# Substitutions at an antibody interface with a homing endonuclease domain protein

The target is a homing endonuclease LAGLIDADG domain-containing protein from Hymenobacter sp. CRA2.

Target sequence: MAPELVISYQDALLFVKHRLTGFAHGMLKPWALEHGMNYSMLVNLKNDKIHKQTPLLLQRLLGLFGFETSPMRIQADGVPTYVFLLKDKRTVKAFRQQLQFFDATPNT

Starting antibody Fv: VH: QVQLVQSGAEVKKPGSSVKVSCKASGYTFTIGPLNWVRQAPGQGLEWIGQIKPRSGKTNYNAKFQGRVTITVDKSTTTAYMELSSLRSEDTAVYFCAGLGFDPAGPHFAYWGQGTTVTVSS VL: DIQMTQSPSSLSASVGDRVTITCKASQDILNFLAWYQQKPGKAPKFLIYYASSSEWGVPDRFSGSGSGTDFTLTISSLQPEDFATYFCQQLYPLPLTFGQGTKLEIK

A model of the two together, with the target as the first chain:
Amino acid sequence: MAPELVISYQDALLFVKHRLTGFAHGMLKPWALEHGMNYSMLVNLKNDKIHKQTPLLLQRLLGLFGFETSPMRIQADGVPTYVFLLKDKRTVKAFRQQLQFFDATPNT
Amino acid sequence: QVQLVQSGAEVKKPGSSVKVSCKASGYTFTIGPLNWVRQAPGQGLEWIGQIKPRSGKTNYNAKFQGRVTITVDKSTTTAYMELSSLRSEDTAVYFCAGLGFDPAGPHFAYWGQGTTVTVSS
Amino acid sequence: DIQMTQSPSSLSASVGDRVTITCKASQDILNFLAWYQQKPGKAPKFLIYYASSSEWGVPDRFSGSGSGTDFTLTISSLQPEDFATYFCQQLYPLPLTFGQGTKLEIK
Repeated sequence: MAPELVISYQDALLFVKHRLTGFAHGMLKPWALEHGMNYSMLVNLKNDKIHKQTPLLLQRLLGLFGFETSPMRIQADGVPTYVFLLKDKRTVKAFRQQLQFFDATPNT
Repeated sequence: QVQLVQSGAEVKKPGSSVKVSCKASGYTFTIGPLNWVRQAPGQGLEWIGQIKPRSGKTNYNAKFQGRVTITVDKSTTTAYMELSSLRSEDTAVYFCAGLGFDPAGPHFAYWGQGTTVTVSS
Repeated sequence: DIQMTQSPSSLSASVGDRVTITCKASQDILNFLAWYQQKPGKAPKFLIYYASSSEWGVPDRFSGSGSGTDFTLTISSLQPEDFATYFCQQLYPLPLTFGQGTKLEIK
């Protein structure tokens, strides 16, 4: 595994939550329908109402938001978690720059 | 429908101040930065600064540092830009610009209609 | 600070012509570049972001390309409504900067 190509589950979740919150009012529901996704699930995701990791949902949303990823299960201090592999360092830099547009800093 | 609606035209004397408002609607105002840009007659676009509405953090173009103050009122989703010590070269149309989203990412998709500020004696 | 340099500053072309406008950044800005159209007395209208992605409703004749420092806006078959000034803008880092503009006049 190439650690420099990996984004954490928390950063992926933060990114996706902000992108979902950024939809103009009334636009998330028709977008979810267009892409065959459950609207209530997306609302629950952005509002922190999903209490387990959902790596495939995040992978799909990341892809729809321009970032193809491969979820990978890893052990962090003996606790299983997911991370996401991006294709190259330039893509990782682009992801992190987009994350910095939001009015919340990652890892604060 | 996303809208950025700015306050009306202003005529000001040199040495005074102007405060332009920008009312945003149709999206989550606190998601990311709101920017101010100006355009003098017959000239290009010049970035003045930005504010992140949730944190209140500002970043200003060094050219305007010390003369510009950008603020927000989150309850009315309105941003303000105040420029002090006005001079004739501050005569311009002032625009606010907001963050938009689509599959490729955030970008400045939404622009206010512009506010003409004329500085003359 | 990043300088954005457009070429040409102005050009005249006929309806149906292919038009190319270039923008050069003084430093690598990845693909964080936008193109805008502005008609006299109006706010800029967004056309292209992230160098090559079109805003919804933008005609297919508008296309963007490039990465790093060299970027191009192409209008494949010029229409009468395309008479305007075009700007490029880098989207990071701060301070945000614009190209000086390209005035497109129709013969």

Every structure and every effect on binding described here is computed, not measured.

## CDR-H2, CDR-H3 and the VL loops

The first variant changes VH serine 55 to aspartate, VH proline 103 to isoleucine, VL leucine 30 to tyrosine and VL leucine 91 to histidine (numbering runs sequentially along each chain). It is classed as reducing predicted affinity, so the starting design remains the current lead.

VH Ser55, in CDR-H2, hydrogen-bonds to target Asp103, which an aspartate might repel. VL Leu30, in CDR-L1, rests against target Arg90 and Lys93, while VH Pro103 and VL Leu91 only graze the target. The variant yields no reliable pose, leaving the cause open.

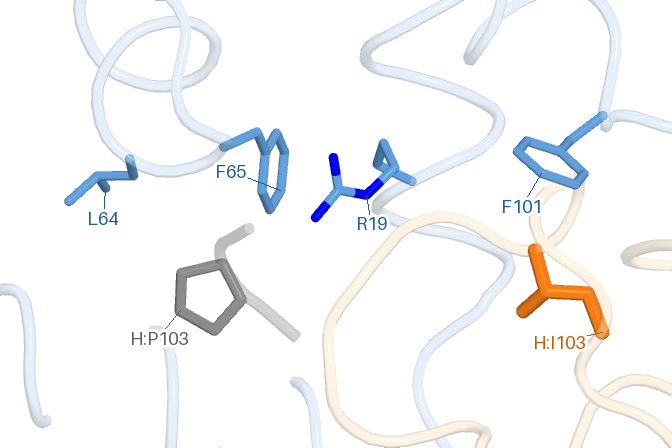
VH proline 103 to isoleucine is overlaid on the earlier pose, with the old side chain gray, the new one orange, and target Arg19, Leu64, Phe65 and Phe101 blue. Only one of the repeated predictions is pictured each time, with dashes for its possible hydrogen bonds; the discussion ignores those that don't recur across predictions.

The binder bearing VH proline 53 to histidine and VL tyrosine 92 to aspartate is predicted to hold the target less well than the current lead. VL Tyr92, in CDR-L3, lies against target Gln97, and a short, charged aspartate offers much less packing surface. VH Pro53 hardly reaches target Asp103 but may shape CDR-H2. Both explanations are tentative, since the new complex cannot be modelled confidently.

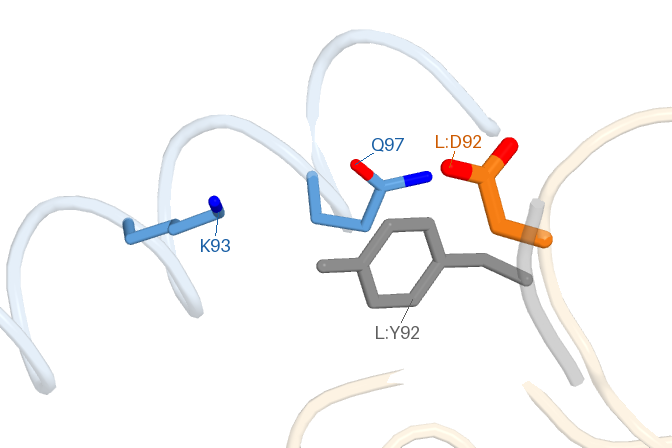
VL tyrosine 92 to aspartate is shown beside target Lys93 and Gln97.

Relative to the current lead, VH proline 103 to phenylalanine with VL leucine 30 to tryptophan is expected to disfavor complex formation. The proline, in CDR-H3, skims target Arg19 and Leu64 through Gly66, and the leucine already meets target Arg90 and Lys93. Large rings may crowd these sites, although there is no dependable pose to check.

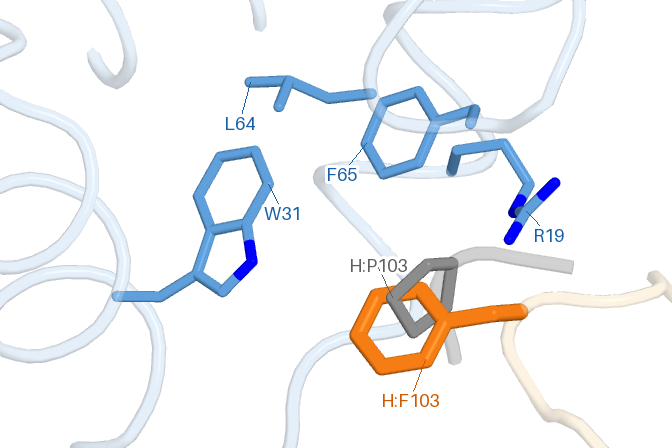
VH proline 103 to phenylalanine appears with target Arg19, Trp31, Leu64 and Phe65.

## The loops around target Phe101

With VH tyrosine 27 to leucine, VH glycine 32 to proline, VH glycine 105 to tyrosine and VL leucine 91 to alanine, the complex is predicted to form less readily. All the original contacts are light: VH Tyr27 with target Ala24 and His25, VH Gly105 with target Arg19 and Gln98, and both VH Gly32 and VL Leu91 with target Phe101. They do not explain the loss, and the new pose is uncertain. Loop shape may matter, since proline forbids many backbone angles that glycine allows.

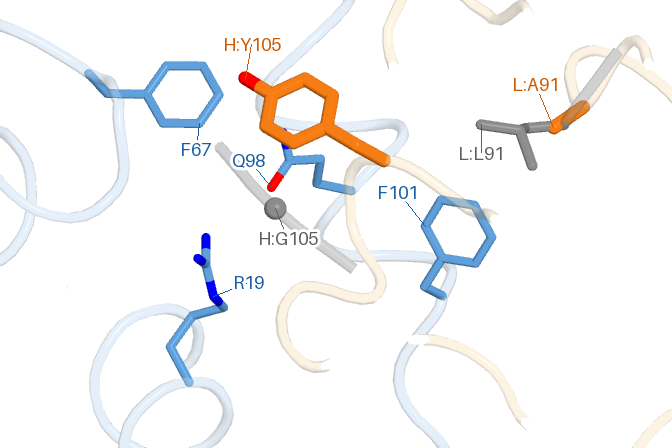
VH glycine 105 to tyrosine and VL leucine 91 to alanine are overlaid on the earlier pose near target Arg19, Phe67, Gln98 and Phe101.

For VH proline 33 to glutamate with VL phenylalanine 32 to serine, modelled binding strength is lower than for the current lead. VL Phe32, in CDR-L1, covers Ala94, Gln97 and Gln98 on a target helix, a patch serine is probably too small to span. The glutamate would also bring charge to a CDR-H1 position bordering the nonpolar target Phe101. No trustworthy structure emerges to test either idea.

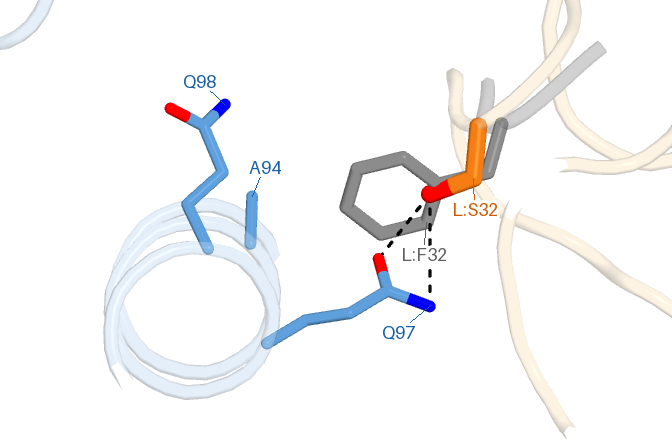
VL phenylalanine 32 to serine is shown with target Ala94, Gln97 and Gln98.

Compared with the current lead, VH glycine 32 to glutamate with VH glycine 105 to alanine ranks lower for predicted binding. VH Gly32, in CDR-H1, brushes target Phe101 and Asp103, so glutamate could bring both crowding and charge repulsion. The variant cannot be placed with confidence, and the alanine in CDR-H3 may also contribute.

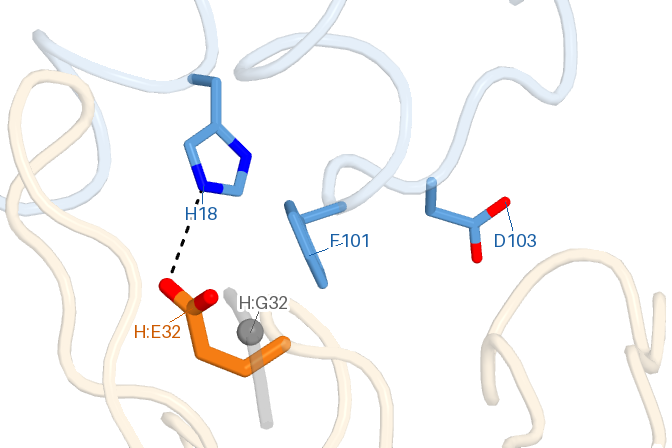
VH glycine 32 to glutamate appears near target His18, Phe101 and Asp103.

## CDR-H1 and its neighbors

The variant with VH threonine 30 to arginine and VH glycine 105 to asparagine is classed as roughly neutral for predicted affinity and is not carried forward. Both old residues touch the target faintly, and neither new one keeps a steady contact.

The pose shifts, however. VH Ile31 loses its packing with target His18 and Thr21 and its backbone bond to target Asp103. Meanwhile VH Pro33 meets target Phe101, and VH Lys52 and Pro103 engage target Phe102. These gains and losses may cancel.

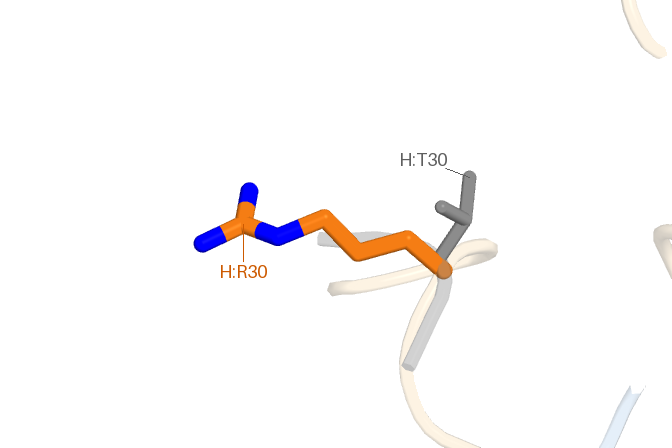
VH threonine 30 to arginine is shown with no target residue close enough to draw.

The binder bearing VH isoleucine 31 to asparagine and VL proline 93 to asparagine is predicted to hold the target better and becomes the current lead. VH Ile31 lies against target His18, Thr21, Gly22 and Phe102. Asparagine packs less broadly but adds a hydrogen bond to the backbone of target His18, retaining the backbone bond to target Asp103. In CDR-L3, VL Asn93 hydrogen-bonds to target Gln97, where proline had no lasting contact.

Both amides find polar partners, so either could account for the gain. Elsewhere, CDR-H2 adds contacts, while VH Asp102 loses its backbone bond to target Arg19.

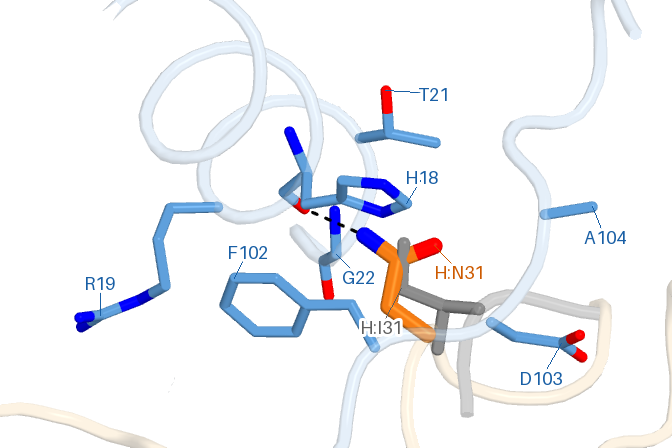
VH isoleucine 31 to asparagine is shown among target His18, Thr21, Gly22, Phe102 and Asp103.

Together, VH tyrosine 27 to phenylalanine, VH glycine 32 to glutamine, VH proline 106 to valine and VL phenylalanine 32 to isoleucine are expected to disfavor complex formation. VH Phe27 gains packing with target Ala24, but VH Gln32 merely grazes target Gly22. In CDR-H3, VH Val106 scarcely reaches target Gln98 and Phe101, where proline sat closely, and VL Ile32 also gives up target Gln98. Poorer coverage of this helix plausibly outweighs the new contact.

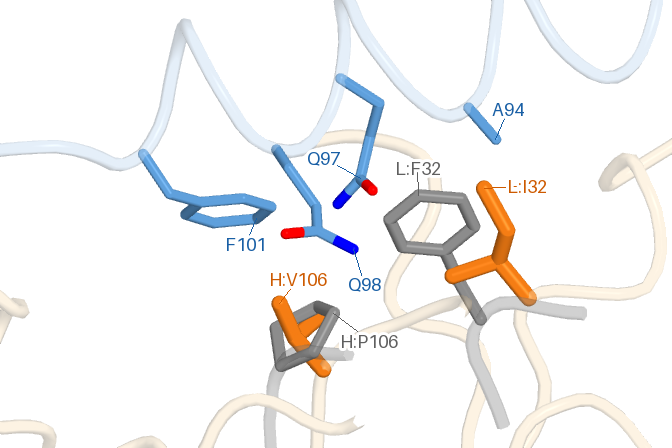
VL phenylalanine 32 to isoleucine and VH proline 106 to valine appear with target Ala94, Gln97, Gln98 and Phe101.

After VH asparagine 31 to arginine, VH arginine 54 to threonine, VH serine 55 to leucine and VL tyrosine 92 to glutamate, the complex is predicted to form far less readily. The original VH residues all hydrogen-bond with target Asp103, and VL Tyr92 engages target Gln97. Leucine lacks serine's hydroxyl, and arginine may be too long for VH position 31. Disruption of this polar cluster is plausible, though no convincing pose is available.

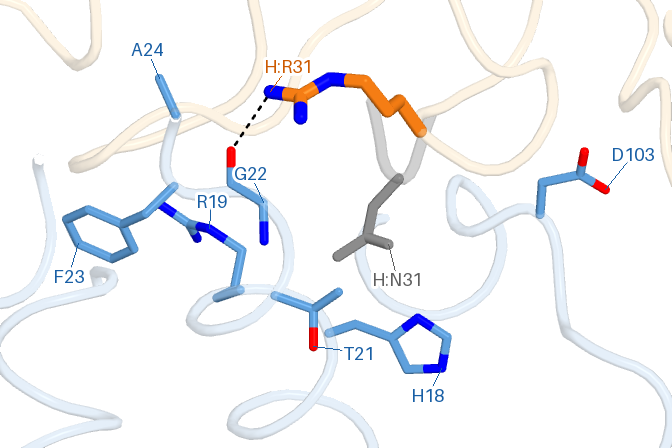
VH asparagine 31 to arginine is shown near target His18, Arg19, Thr21, Gly22 and Asp103.

For a variant changing VH asparagine 31 to phenylalanine, VH proline 53 to asparagine, VH serine 55 to methionine and VH alanine 104 to glutamine, modelled binding strength is far below that of the current lead. Phenylalanine and methionine cannot reproduce the side-chain hydrogen bonds to target His18 and Asp103. The backbone bond from VH Ala104 to target Gln98 could also suffer, but the new geometry is unresolved.

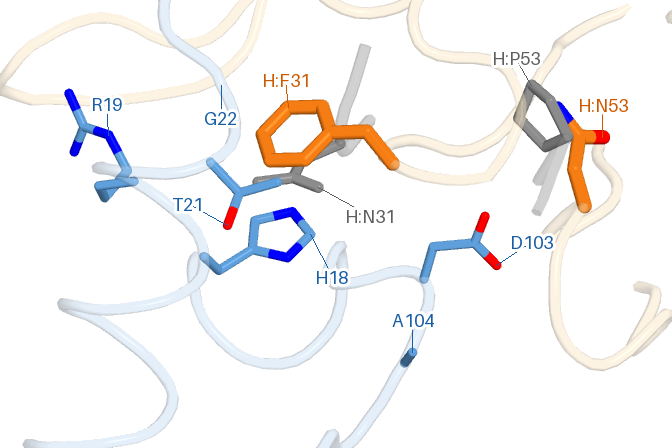
VH asparagine 31 to phenylalanine and VH proline 53 to asparagine appear with target His18, Thr21, Gly22 and Asp103.

## CDR-H3 and the surface around target Arg19

Against the current lead, the variant with VH leucine 99 to glycine, VH aspartate 102 to glycine, VL leucine 30 to isoleucine and VL serine 53 to arginine ranks far higher for predicted binding. All four substitutions are carried forward.

VH Gly99 gives up leucine's packing against target Phe101, but VH Gly102 makes a backbone hydrogen bond to target Arg19, which the aspartate only brushed. The glycines may let CDR-H3 settle more comfortably. VL Ile30 keeps target Arg90 and Ala94 but loses Lys93, and VL Arg53, in CDR-L2, newly skims target Leu64 through Gly66. Farther away, VH Val2, Gly26 and Thr28 gain contacts with target Ala24, His25 and Thr21, respectively. No single substitution can be credited.

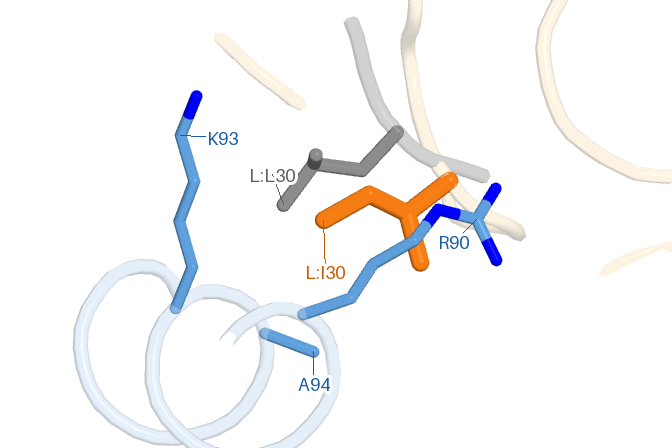
VL leucine 30 to isoleucine is shown with target Arg90, Lys93 and Ala94.

The pairing of VH glycine 26 to leucine and VH phenylalanine 101 to tyrosine is classed as strongly reducing predicted affinity. VH Phe101 nestles among target Phe15, His18, Arg19, Gln98 and Phe102. Tyrosine contacts target Arg19, Phe101 and Phe102 but loses the rest, suggesting that its hydroxyl fits poorly. VH Leu26 also loses glycine's backbone bond to target His25, and nearby packing with target Thr21 and Ala24 disappears. Either substitution could be costly.

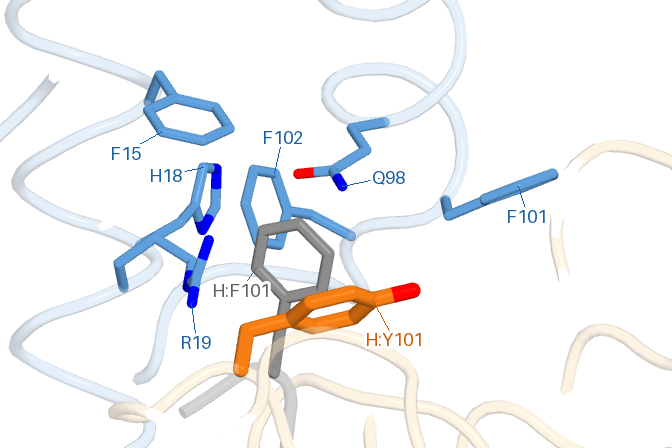
VH phenylalanine 101 to tyrosine appears among target Phe15, His18, Arg19, Gln98, Phe101 and Phe102.

The binder bearing VH phenylalanine 101 to leucine, VH glycine 105 to alanine, VL isoleucine 30 to glutamate and VL tyrosine 50 to tryptophan is predicted to hold the target far less well. VH Leu101 makes a backbone bond to target Arg19 but retains packing only with target Phe102, and VH Ala105 stays peripheral. VL Trp50 still leans on target Gln98, without tyrosine's hydrogen bond. VL Glu30 trades target Arg90 and Ala94 for a salt bridge with target Lys93, which apparently cannot offset these losses.

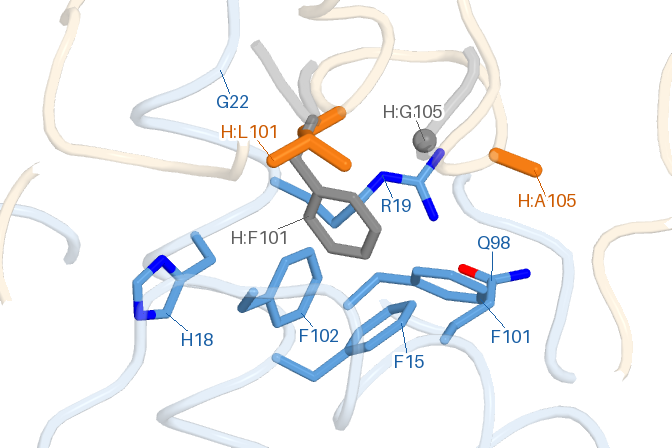
VH phenylalanine 101 to leucine and VH glycine 105 to alanine are shown with target Phe15, His18, Arg19, Gln98 and Phe102.

## CDR-L1 and CDR-L2

VL phenylalanine 32 to leucine with VL glutamate 55 to alanine is expected to favor complex formation, and this variant becomes the current lead. The direct contacts do not explain why: leucine only grazes target Ala94 and Gln98, where the ring packed, and VL position 55 has no steady contact before or after.

The benefit may be indirect. VL Tyr50 reaches target Gly66, VL Asp28 gains a backbone bond to target Arg90, and VH Asn31 meets target Gly22, although CDR-H2 loses some contacts with target Asp103.

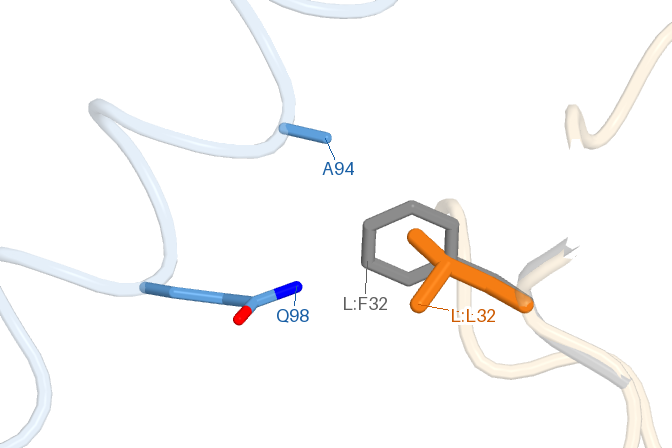
VL phenylalanine 32 to leucine appears beside target Ala94 and Gln98, with the old binder overlaid on the new pose.

With VH glycine 32 to phenylalanine, VH alanine 104 to phenylalanine, VL leucine 32 to phenylalanine and VL arginine 53 to serine, the complex is predicted to form far less readily. In the current lead, VL Arg53 hydrogen-bonds to the backbone of target Gly63 and Leu64 and lies along the latter. Arginine suits such a helix end, where carbonyls are typically exposed, and the shorter serine loses these contacts.

VH Phe104 scarcely touches target Arg19, while VL Phe32 packs against target Phe67, Ala94 and Gln98. VH Phe32 meets target Gly22, but VH Asn31, perhaps displaced, loses its bond to target His18 and its packing with target Thr21 and Gly22. The added aromatic packing seems not to compensate.

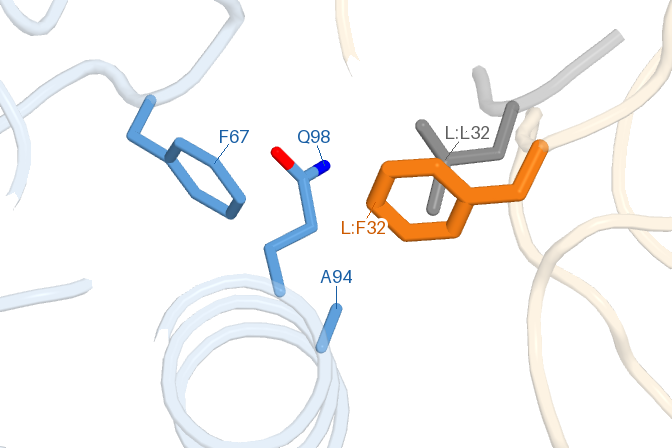
VL leucine 32 to phenylalanine is shown with target Phe67, Ala94 and Gln98.

## The whole interface

The best design carries VH Asn31, Gly99 and Gly102 with VL Ile30, Leu32, Arg53, Ala55 and Asn93. Its predicted binding is far better than that of the starting design.

Final sequence: VH: QVQLVQSGAEVKKPGSSVKVSCKASGYTFTNGPLNWVRQAPGQGLEWIGQIKPRSGKTNYNAKFQGRVTITVDKSTTTAYMELSSLRSEDTAVYFCAGGGFGPAGPHFAYWGQGTTVTVSS VL: DIQMTQSPSSLSASVGDRVTITCKASQDIINLLAWYQQKPGKAPKFLIYYASRSAWGVPDRFSGSGSGTDFTLTISSLQPEDFATYFCQQLYNLPLTFGQGTKLEIK

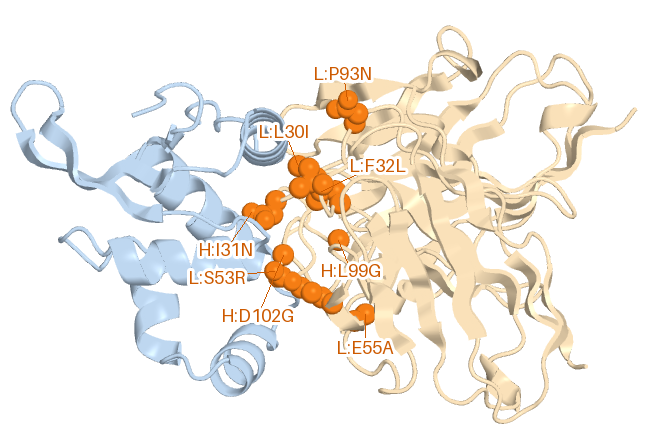
The final complex is shown with the target pale blue, the binder pale orange and side chains that differ from the start as orange spheres.

The predictions favor a nonpolar center bordered by well-placed hydrogen bonds, although no substitution is tested alone. At the center, they favor phenylalanine at VH 101, against target Phe15, His18, Arg19, Gln98 and Phe101, and proline at VH 106, against target Gln98 and Phe101. Glycines at VH 99 and 102 accompany a CDR-H3 backbone that bonds to target Arg19.

Around this center, the favored polar side chains are VH Asn31 for the backbone of target His18, VH Ser55 for target Asp103, VL Tyr50 for target Arg19 and Phe65, VL Arg53 for the backbone of target Gly63 and Leu64, and VL Asn93 for target Gln97. Along the helix containing target Arg90, the models favor isoleucine at VL 30, leucine at VL 32 and tyrosine at VL 92.

The lower-ranked variants argue against replacing the glycines at VH 26 and 32, putting bulky residues at VH 31 or 103, removing the hydroxyl at VH 55, or placing acids at VL 92. Even tyrosine and leucine, conservative replacements for VH Phe101, occur only in variants with far weaker predicted binding.